# Nanobody mutations against D-dopachrome decarboxylase

The nanobody covers a surface of D-dopachrome decarboxylase formed by helices and their neighboring loops, where hydrophobic side chains lie among charged ones. All structures and outcomes here come from computed predictions, not from measurements.

Target sequence: MPFVELDTNLPAGRVPAGLEKRLCAATAAILSKPEDRVNVTLRPGLAMAVNGSTDPCAQLIISSIGVVGTAEENRGHSARFFEFLTKEMGLGQDRVPSEAPRRVRE

Starting nanobody: EVQLVESGGGVVQPGGSLRLSCAASGFTISDYWMYWYRQAAGIERELIATIFTDGITSYVDSVKGRFTISRDNSENTMYLQMNSLRAEDTGLYYCARLSNGSKESDYWGQGTLVTVSS

A model of the two together, with the target as the first chain:
């Protein structure tokens, strides 16, 4: 069961409406999991800095139950999450640190 | 005007094969993540397969090894090859391009019916 946390310093009004549901679908596609087994928490308006800057930024943390993929598969997952977030939030790669999915439970 | 039109559904016996098509117009399919969903009676739509912009594919466990998503960019058409069909594969199959922002719409086809019966 994937657990997805998206933190951002963008105010809630600047986060696209419905992003949490679309992130459920994107996570299901990327991780090959049923969409109804994906849990998303979206936390806007946070005090955040990335690379020492408080310019608009985000952090995505993914915890997944299941088989751990290869290093190459996990890198591919991160690239697709970044592609999704760039399109949704308009943030450059340097404003969204890359993270591989992590195993949480069995 | 973005449009998606599915075809290729039908009645097939268990163990049989079908190939679904999703003809796209109004956009270039290779620029977007494209999806296949299915819906059995009385159940919410479920994602079953995805093809990403780089051509990599993803499948839920229930269809992995049996179904193959692909696309033909020259025809602007996505396909779902379904092999080793089972009774639980019966349902209405949709192709989709899902929005990546609140100002964009989701686009769904009308669906094509697949019935697997003995």
């Amino acid at each position: 069961m994937p657990f997805v946390e998206l933190d951002t310093n963008l105010p809630a009004g600047r986060v696209p409406a419905g992003l949490e549901k679309r992130l459920c679908a994107a996570t299901a596609a990327i991780l090959s999991k049923p969409e109804d087994r994906v849990n998303v928490t979206l936390r806007p308006g946070l005090a955040m800095a990335v690379n020492g800057s408080t310019d608009p930024c985000a952090q995505l943390i993914i915890s997944s139950i299941g088989v751990v993929g290869t290093a190459e598969e996990n890198r591919g997952h991160s690239a697709r999450f970044f592609e999704f977030l760039t399109k949704e939030m308009g943030l450059g790669q340097d404003r969204v640190p890359s993270e591989a999915p992590r195993r949480v439970r069995e | 005007e973005v449009q998606l039109v599915e075809s290729g559904g039908g009645v097939v016996q268990p163990g049989g094969s079908l190939r679904l098509s999703c003809a796209a117009s109004g956009f270039t399919i290779s620029d977007y993540w494209m999806y296949w969903y299915r819906q059995a009676a009385g159940i919410e739509r479920e994602l079953i397969a995805t093809i990403f912009t780089d051509g990599i594919t993803s499948y839920v466990d229930s269809v992995k090894g049996r179904f193959t998503i692909s696309r033909d960019n020259s025809e602007n058409t996505m396909y779902l090859q379904m092999n080793s069909l089972r009774a639980e594969d019966t349902g209405l199959y949709y192709c989709a391009r899902l929005s990546n922002g609140s100002k964009e719409s989701d686009y769904w086809g009308q669906g094509t019916l697949v019935t697997v019966s003995s």

Residues are numbered sequentially along each chain, not by an antibody scheme. Each step modifies the best design so far and is compared with it.

## Step 1: F to G at position 52

F52 in the binder's CDR2 becomes glycine. Its contacts are unknown because the starting design cannot be placed reliably. The variant is predicted to lose affinity and is set aside. Its placement is also uncertain, so contacts offer no explanation.

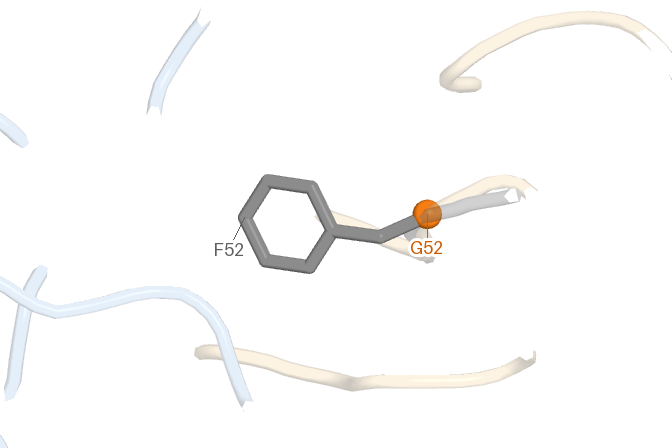
F to G at position 52, with the old binder overlaid on the new pose; close-ups show old side chains gray, new ones orange and target residues, when near enough, blue. These views use one predicted model apiece and draw its polar contacts as dashes; a bond that most other predictions lack is treated as absent in the text.

## Step 2: F to E at position 52, N to K at position 100

Charges replace the binder's F52 and, in CDR3, N100, neither with known partners. The pair probably impairs binding and is dropped. Again, there is no dependable pose to interpret.

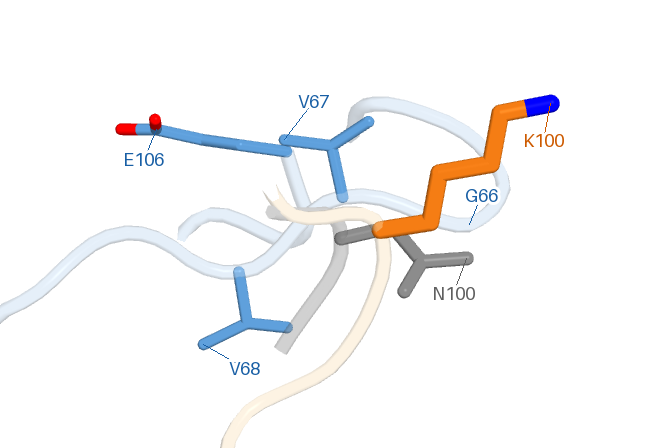
N to K at position 100, with the old binder overlaid on the new pose, beside target G66, V67, V68 and E106.

## Step 3: N to Y at position 100

The binder's N100, still without known contacts, changes alone. If tyrosine is introduced, the predicted verdict is a large improvement. Y100 rests against target F84, K87 and E88, and its backbone hydrogen-bonds to that of E88. These contacts may help settle CDR3. The mutation is carried forward.

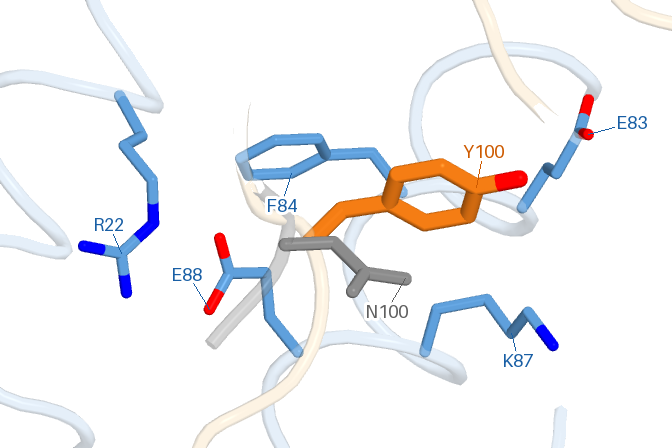
N to Y at position 100, with target F84, K87 and E88.

## Step 4: Y to M at position 35, D to F at position 106

Hydrophobic residues replace Y35 in CDR1, which grazes target A25, A26 and A29, and D106 in CDR3, which grazes target R22. The variant is expected to gain affinity, and both mutations are kept.

M35 lightly touches target A25 and A29, while F106 packs against A25. Binder L98 now meets target R22 and F84, and binder S102 makes a backbone hydrogen bond to R22. Nonpolar side chains plausibly suit the alanine patch, though neither mutation can be credited alone.

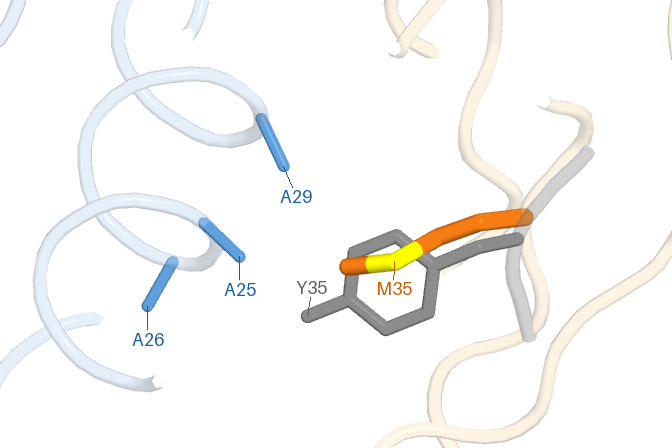
Y to M at position 35, with target A25, A26 and A29.

## Step 5: L to E at position 98, Y to V at position 100

In CDR3, L98 lies against target R22 and F84, and Y100 against target F84, K87 and E88. Substituting glutamate and valine probably impairs binding severely. The binder no longer has a reliable pose, perhaps because both mutations disturb packing around target F84.

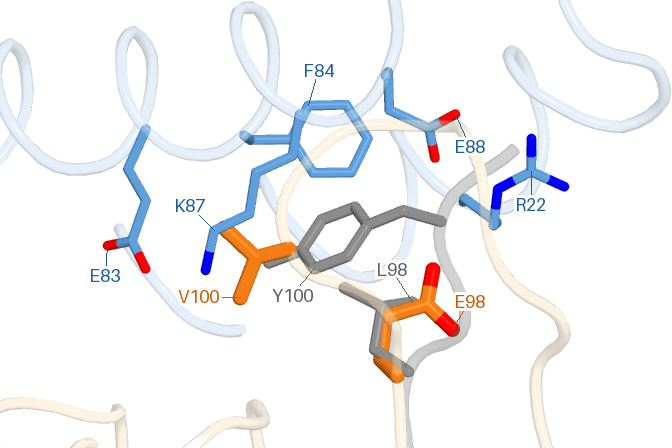
L to E at position 98 and Y to V at position 100, overlaid on the earlier pose, with target R22, F84, K87 and E88.

## Step 6: S to T at position 58

S58 in CDR2 hydrogen-bonds to target S32 and the backbone of target A29. With threonine, the computed verdict is essentially no change, so serine stays. T58 keeps only the A29 bond, and binder S99 loses its backbone hydrogen bond to target R22, suggesting that the lost bonds contribute little.

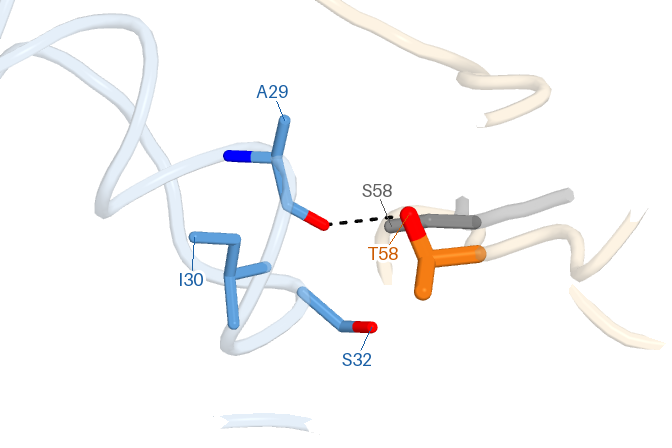
S to T at position 58, with target A29, I30 and S32.

## Step 7: Y to R at position 100

Arginine replaces the binder tyrosine that contacts target F84, K87 and E88. The variant is predicted to keep about the same affinity and is not adopted. R100 packs against target K87 despite their like charges, so an aromatic ring appears dispensable in this design.

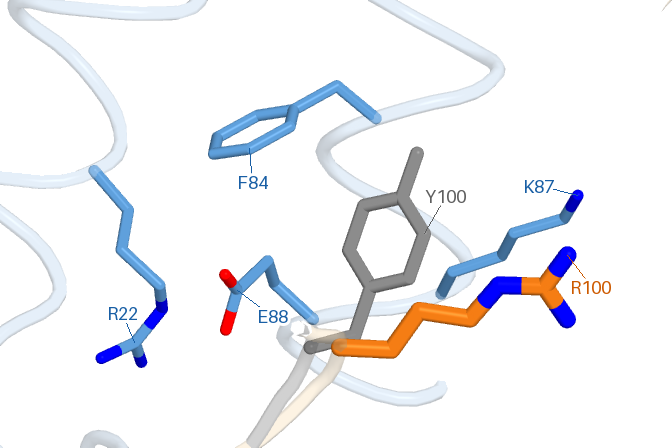
Y to R at position 100, with target F84, K87 and E88.

## Step 8: Y to S at position 100, S to D at position 102

Y100 covers target F84, K87 and E88, while its CDR3 neighbor S102 bonds through the backbone to target R22. Changing them to serine and aspartate probably makes little difference to binding, and neither is kept. S100 still meets K87 and E88, but D102 has no lasting partner. The contacts do not explain why the losses cost so little.

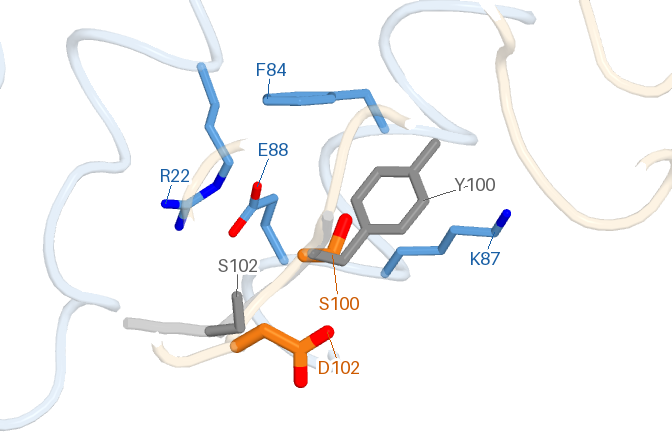
Y to S at position 100 and S to D at position 102, with target R22, F84, K87 and E88.

## Step 9: S to E at position 105

S105 in CDR3 touches and hydrogen-bonds to target R22. If glutamate is introduced, no appreciable change in binding is expected, so serine remains.

E105 lies along target K21 and R22 but approaches the like-charged target E35. Binder T53 gains packing on target E83, while binder L98 and S99 lose their interactions with R22. Gains and losses may cancel.

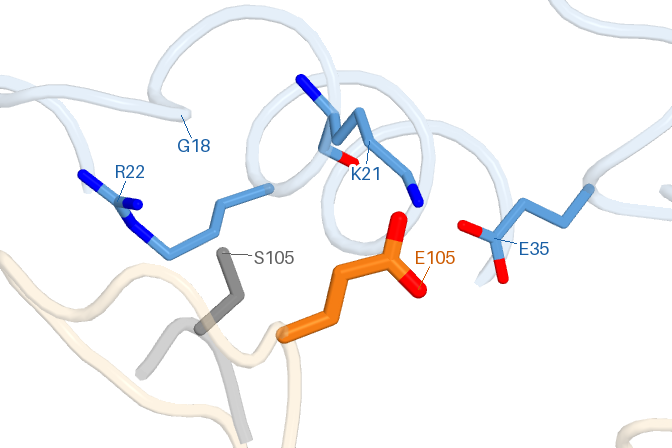
S to E at position 105, with target K21, R22 and E35.

## Step 10: F to Y at position 52, F to P at position 106

Binder F52 sits against target A29, I30 and R80, and binder F106 against target A25. The variant with tyrosine and proline is predicted to lose affinity.

Y52 retains R80 and hydrogen-bonds to the backbones of A29 and I30, but P106 makes no steady contact. Binder Y59 and K103 reach target S32 and A17, respectively, while binder L98 and S99 lose their hold on target R22. Lost hydrophobic packing may outweigh the new bonds, although either mutation could be responsible.

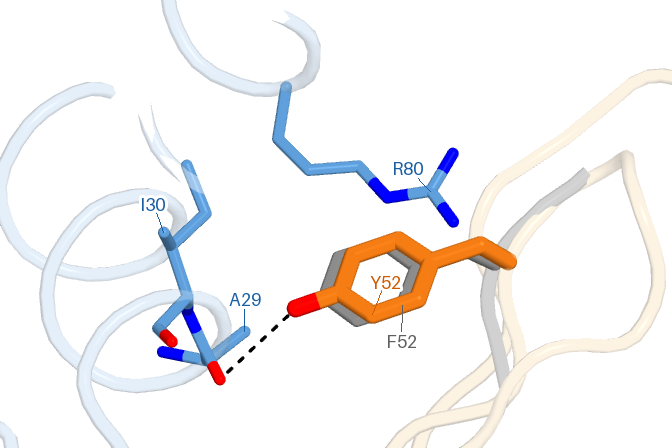
F to Y at position 52, with target A29, I30 and R80.

## Step 11: S to G at position 102

Binder S102 makes a backbone hydrogen bond to target R22. Removing its side chain probably leaves binding much as it is, and serine is retained. G102 only brushes target A17 and R22, suggesting a peripheral role.

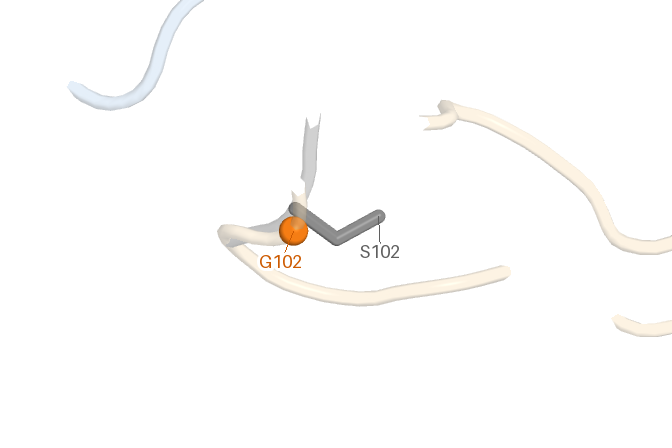
S to G at position 102, with no target residue near enough to draw.

## Step 12: M to V at position 35

M35 in CDR1 lightly touches target A25 and A29. With valine, the predicted verdict is impairment. V35 has no stable contact, binder L47 loses its packing on target A28, and binder L98 and S99 lose their interactions with target R22. The shorter, branched side chain may support the surrounding interface less well.

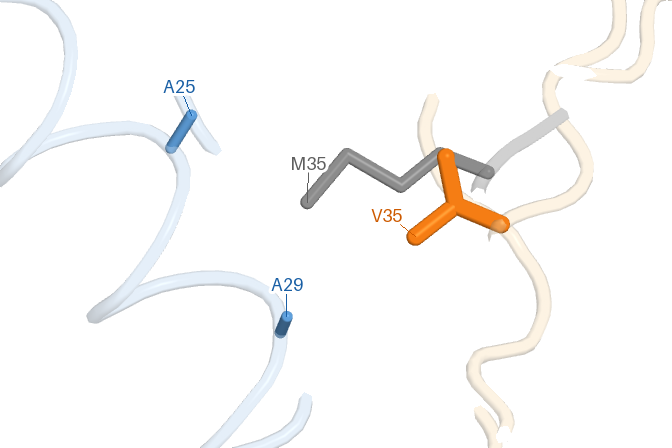
M to V at position 35, with target A25 and A29.

## Step 13: T to I at position 50, S to E at position 105

T50 in CDR2 rests on target A29, and binder S105 touches and bonds to target R22. The variant with isoleucine and glutamate is expected to roughly match the affinity of the best design so far, which stays in place.

I50 only grazes A29, while E105 forms a salt bridge with target K21 near the like-charged target E35. Binder T53 gains packing on target E83, but binder Y37, L47 and F52 lose interactions with target E35, A28 and A29, respectively. These losses may offset the salt bridge.

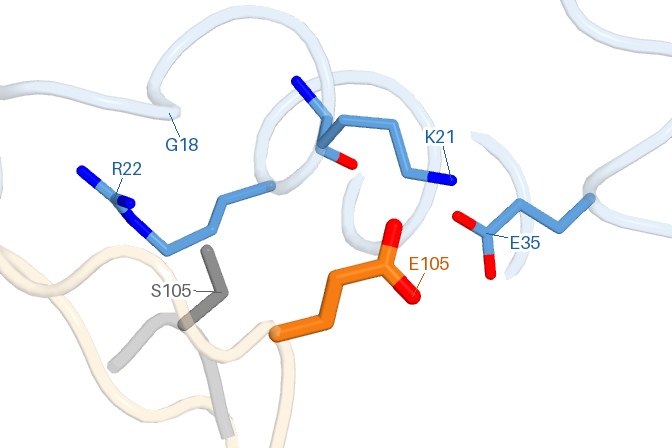
S to E at position 105, with target G18, K21, R22 and E35.

## Step 14: W to K at position 33

W33 in CDR1 spans target A26, I30, R80, E83 and F84 and hydrogen-bonds to E83. Lysine here probably impairs binding greatly. The binder can no longer be placed with confidence, presumably because a slender, charged chain cannot replace a broad ring on this partly hydrophobic surface.

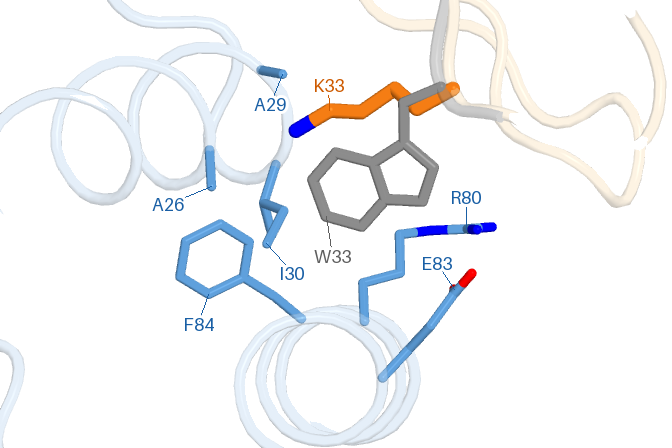
W to K at position 33, overlaid on the earlier pose, with target A26, I30, R80, E83 and F84.

## Step 15: F to D at position 52

Binder F52 contacts target A29, I30 and R80. If aspartate is introduced, the computed verdict is severe impairment. No trustworthy pose remains. Although aspartate could pair with R80, burying its charge beside A29 and I30 is likely costly.

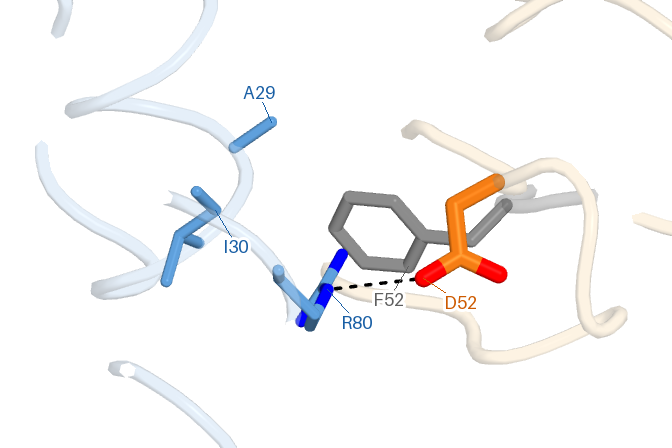
F to D at position 52, with target A29, I30 and R80.

## Step 16: S to A at position 99

Alanine replaces S99 in CDR3, which has a backbone hydrogen bond to target R22. The variant is predicted to gain affinity and becomes the best design so far. A99 merely skims R22, so the contacts do not account for the gain.

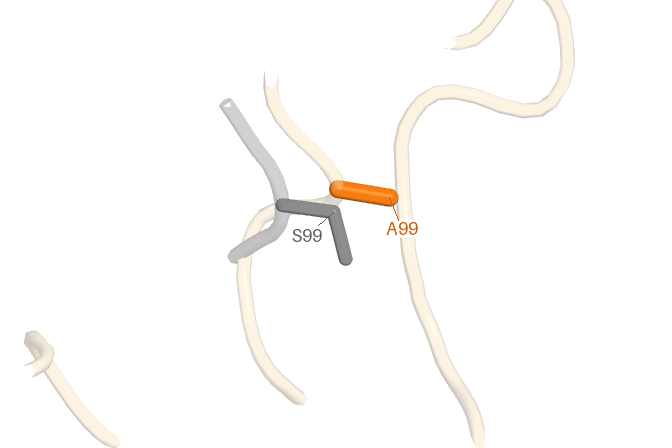
S to A at position 99, with no target residue near enough to draw.

## Step 17: W to Y at position 33, S to L at position 102

Binder W33 covers target A26, I30, R80, E83 and F84, and binder S102 bonds to target R22. Substituting tyrosine and leucine probably impairs binding.

Y33 packs against and hydrogen-bonds to R80 and E83 but gives up A26, I30 and F84. L102 preserves the backbone bond, and binder Y32 gains contact with target K87. Reduced hydrophobic coverage is a plausible cause, though the two mutations are not separated.

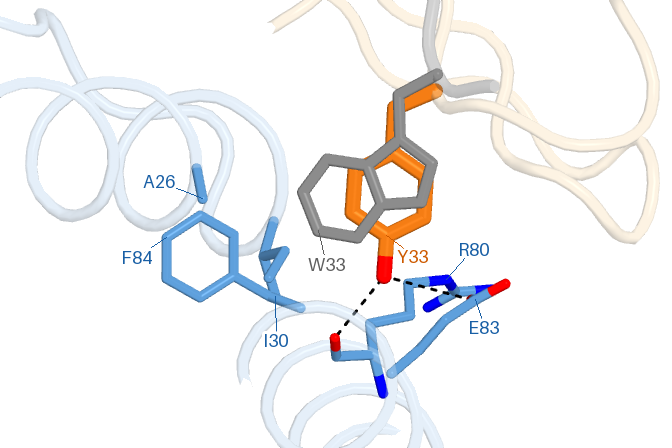
W to Y at position 33, with target A26, I30, R80, E83 and F84.

## Step 18: Y to F at position 100

Binder Y100 lies against target F84, K87 and E88. If phenylalanine is introduced, the predicted verdict is a large impairment. F100 touches the same residues, leaving the loss unexplained by contacts. A polar group may matter beside K87 and E88, consistent with the tolerance of arginine and serine, although asparagine does not suffice in the starting design.

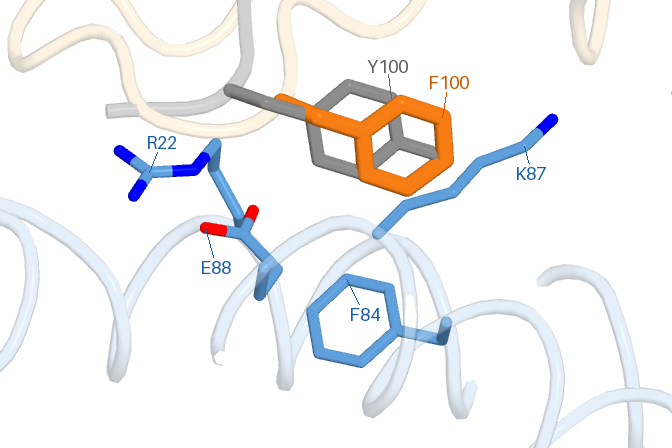
Y to F at position 100, with target F84, K87 and E88.

## Step 19: Y to F at position 100, S to N at position 105

Binder Y100 meets target F84, K87 and E88, and binder S105 now rests on target K21 and R22. The variant with phenylalanine and asparagine is expected to lose affinity. F100 keeps the same partners, and N105 touches and hydrogen-bonds to R22. The loss is smaller than with phenylalanine alone, so this bond may partly compensate.

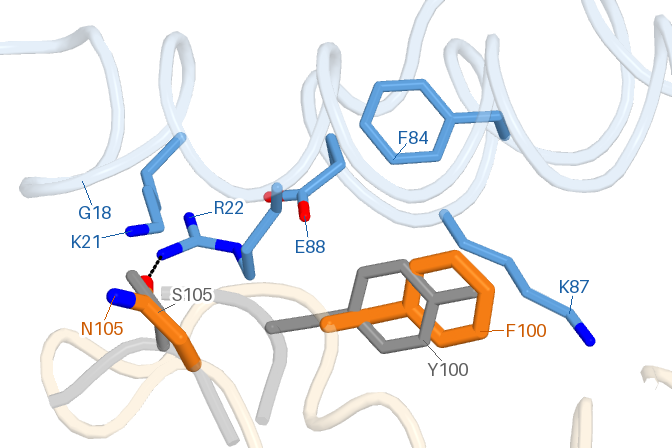
Y to F at position 100 and S to N at position 105, with target K21, R22, F84, K87 and E88.

## The resulting design

The best design overall carries Y to M at position 35, S to A at position 99, N to Y at position 100 and D to F at position 106. It has a confidently modelled interface and is predicted to bind far better than the start.

Final nanobody: EVQLVESGGGVVQPGGSLRLSCAASGFTISDYWMMWYRQAAGIERELIATIFTDGITSYVDSVKGRFTISRDNSENTMYLQMNSLRAEDTGLYYCARLAYGSKESFYWGQGTLVTVSS

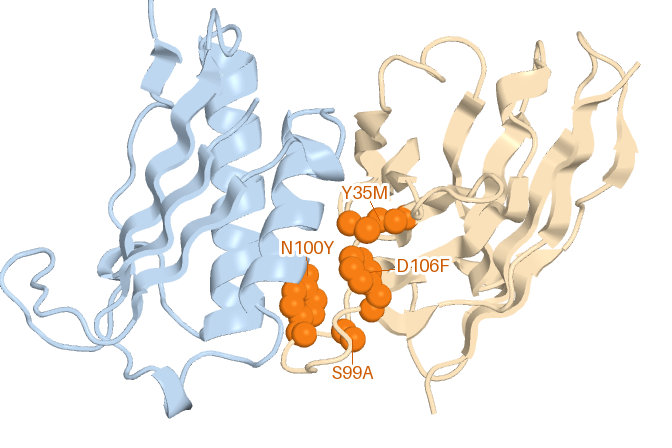
The final complex, with the target pale blue, the binder pale orange and side chains that differ from the start as orange spheres.

## What this target wants from a binder

The predictions favor an aromatic core, with binder W33 spanning target A26, I30, R80, E83 and F84, and binder F52 against target A29, I30 and R80. Nonpolar binder residues extend it: M35 and F106 near target A25, and L98 against target R22 and F84. Alanine is preferred to serine at binder position 99. Position 100 suits tyrosine, with arginine about as good.

Around this core, binder Y37, T53 and S58 hydrogen-bond to target E35, E83 and S32, respectively, and binder D54 forms a salt bridge with target R80. Binder positions 58, 102 and 105 tolerate some variation.

The predictions argue against lysine at binder position 33, glycine or acidic residues at 52, valine at 35 and phenylalanine at 100. Glutamate at 98, valine at 100, tyrosine at 33 or 52, and proline at 106 also warrant caution, though each appears only alongside another mutation.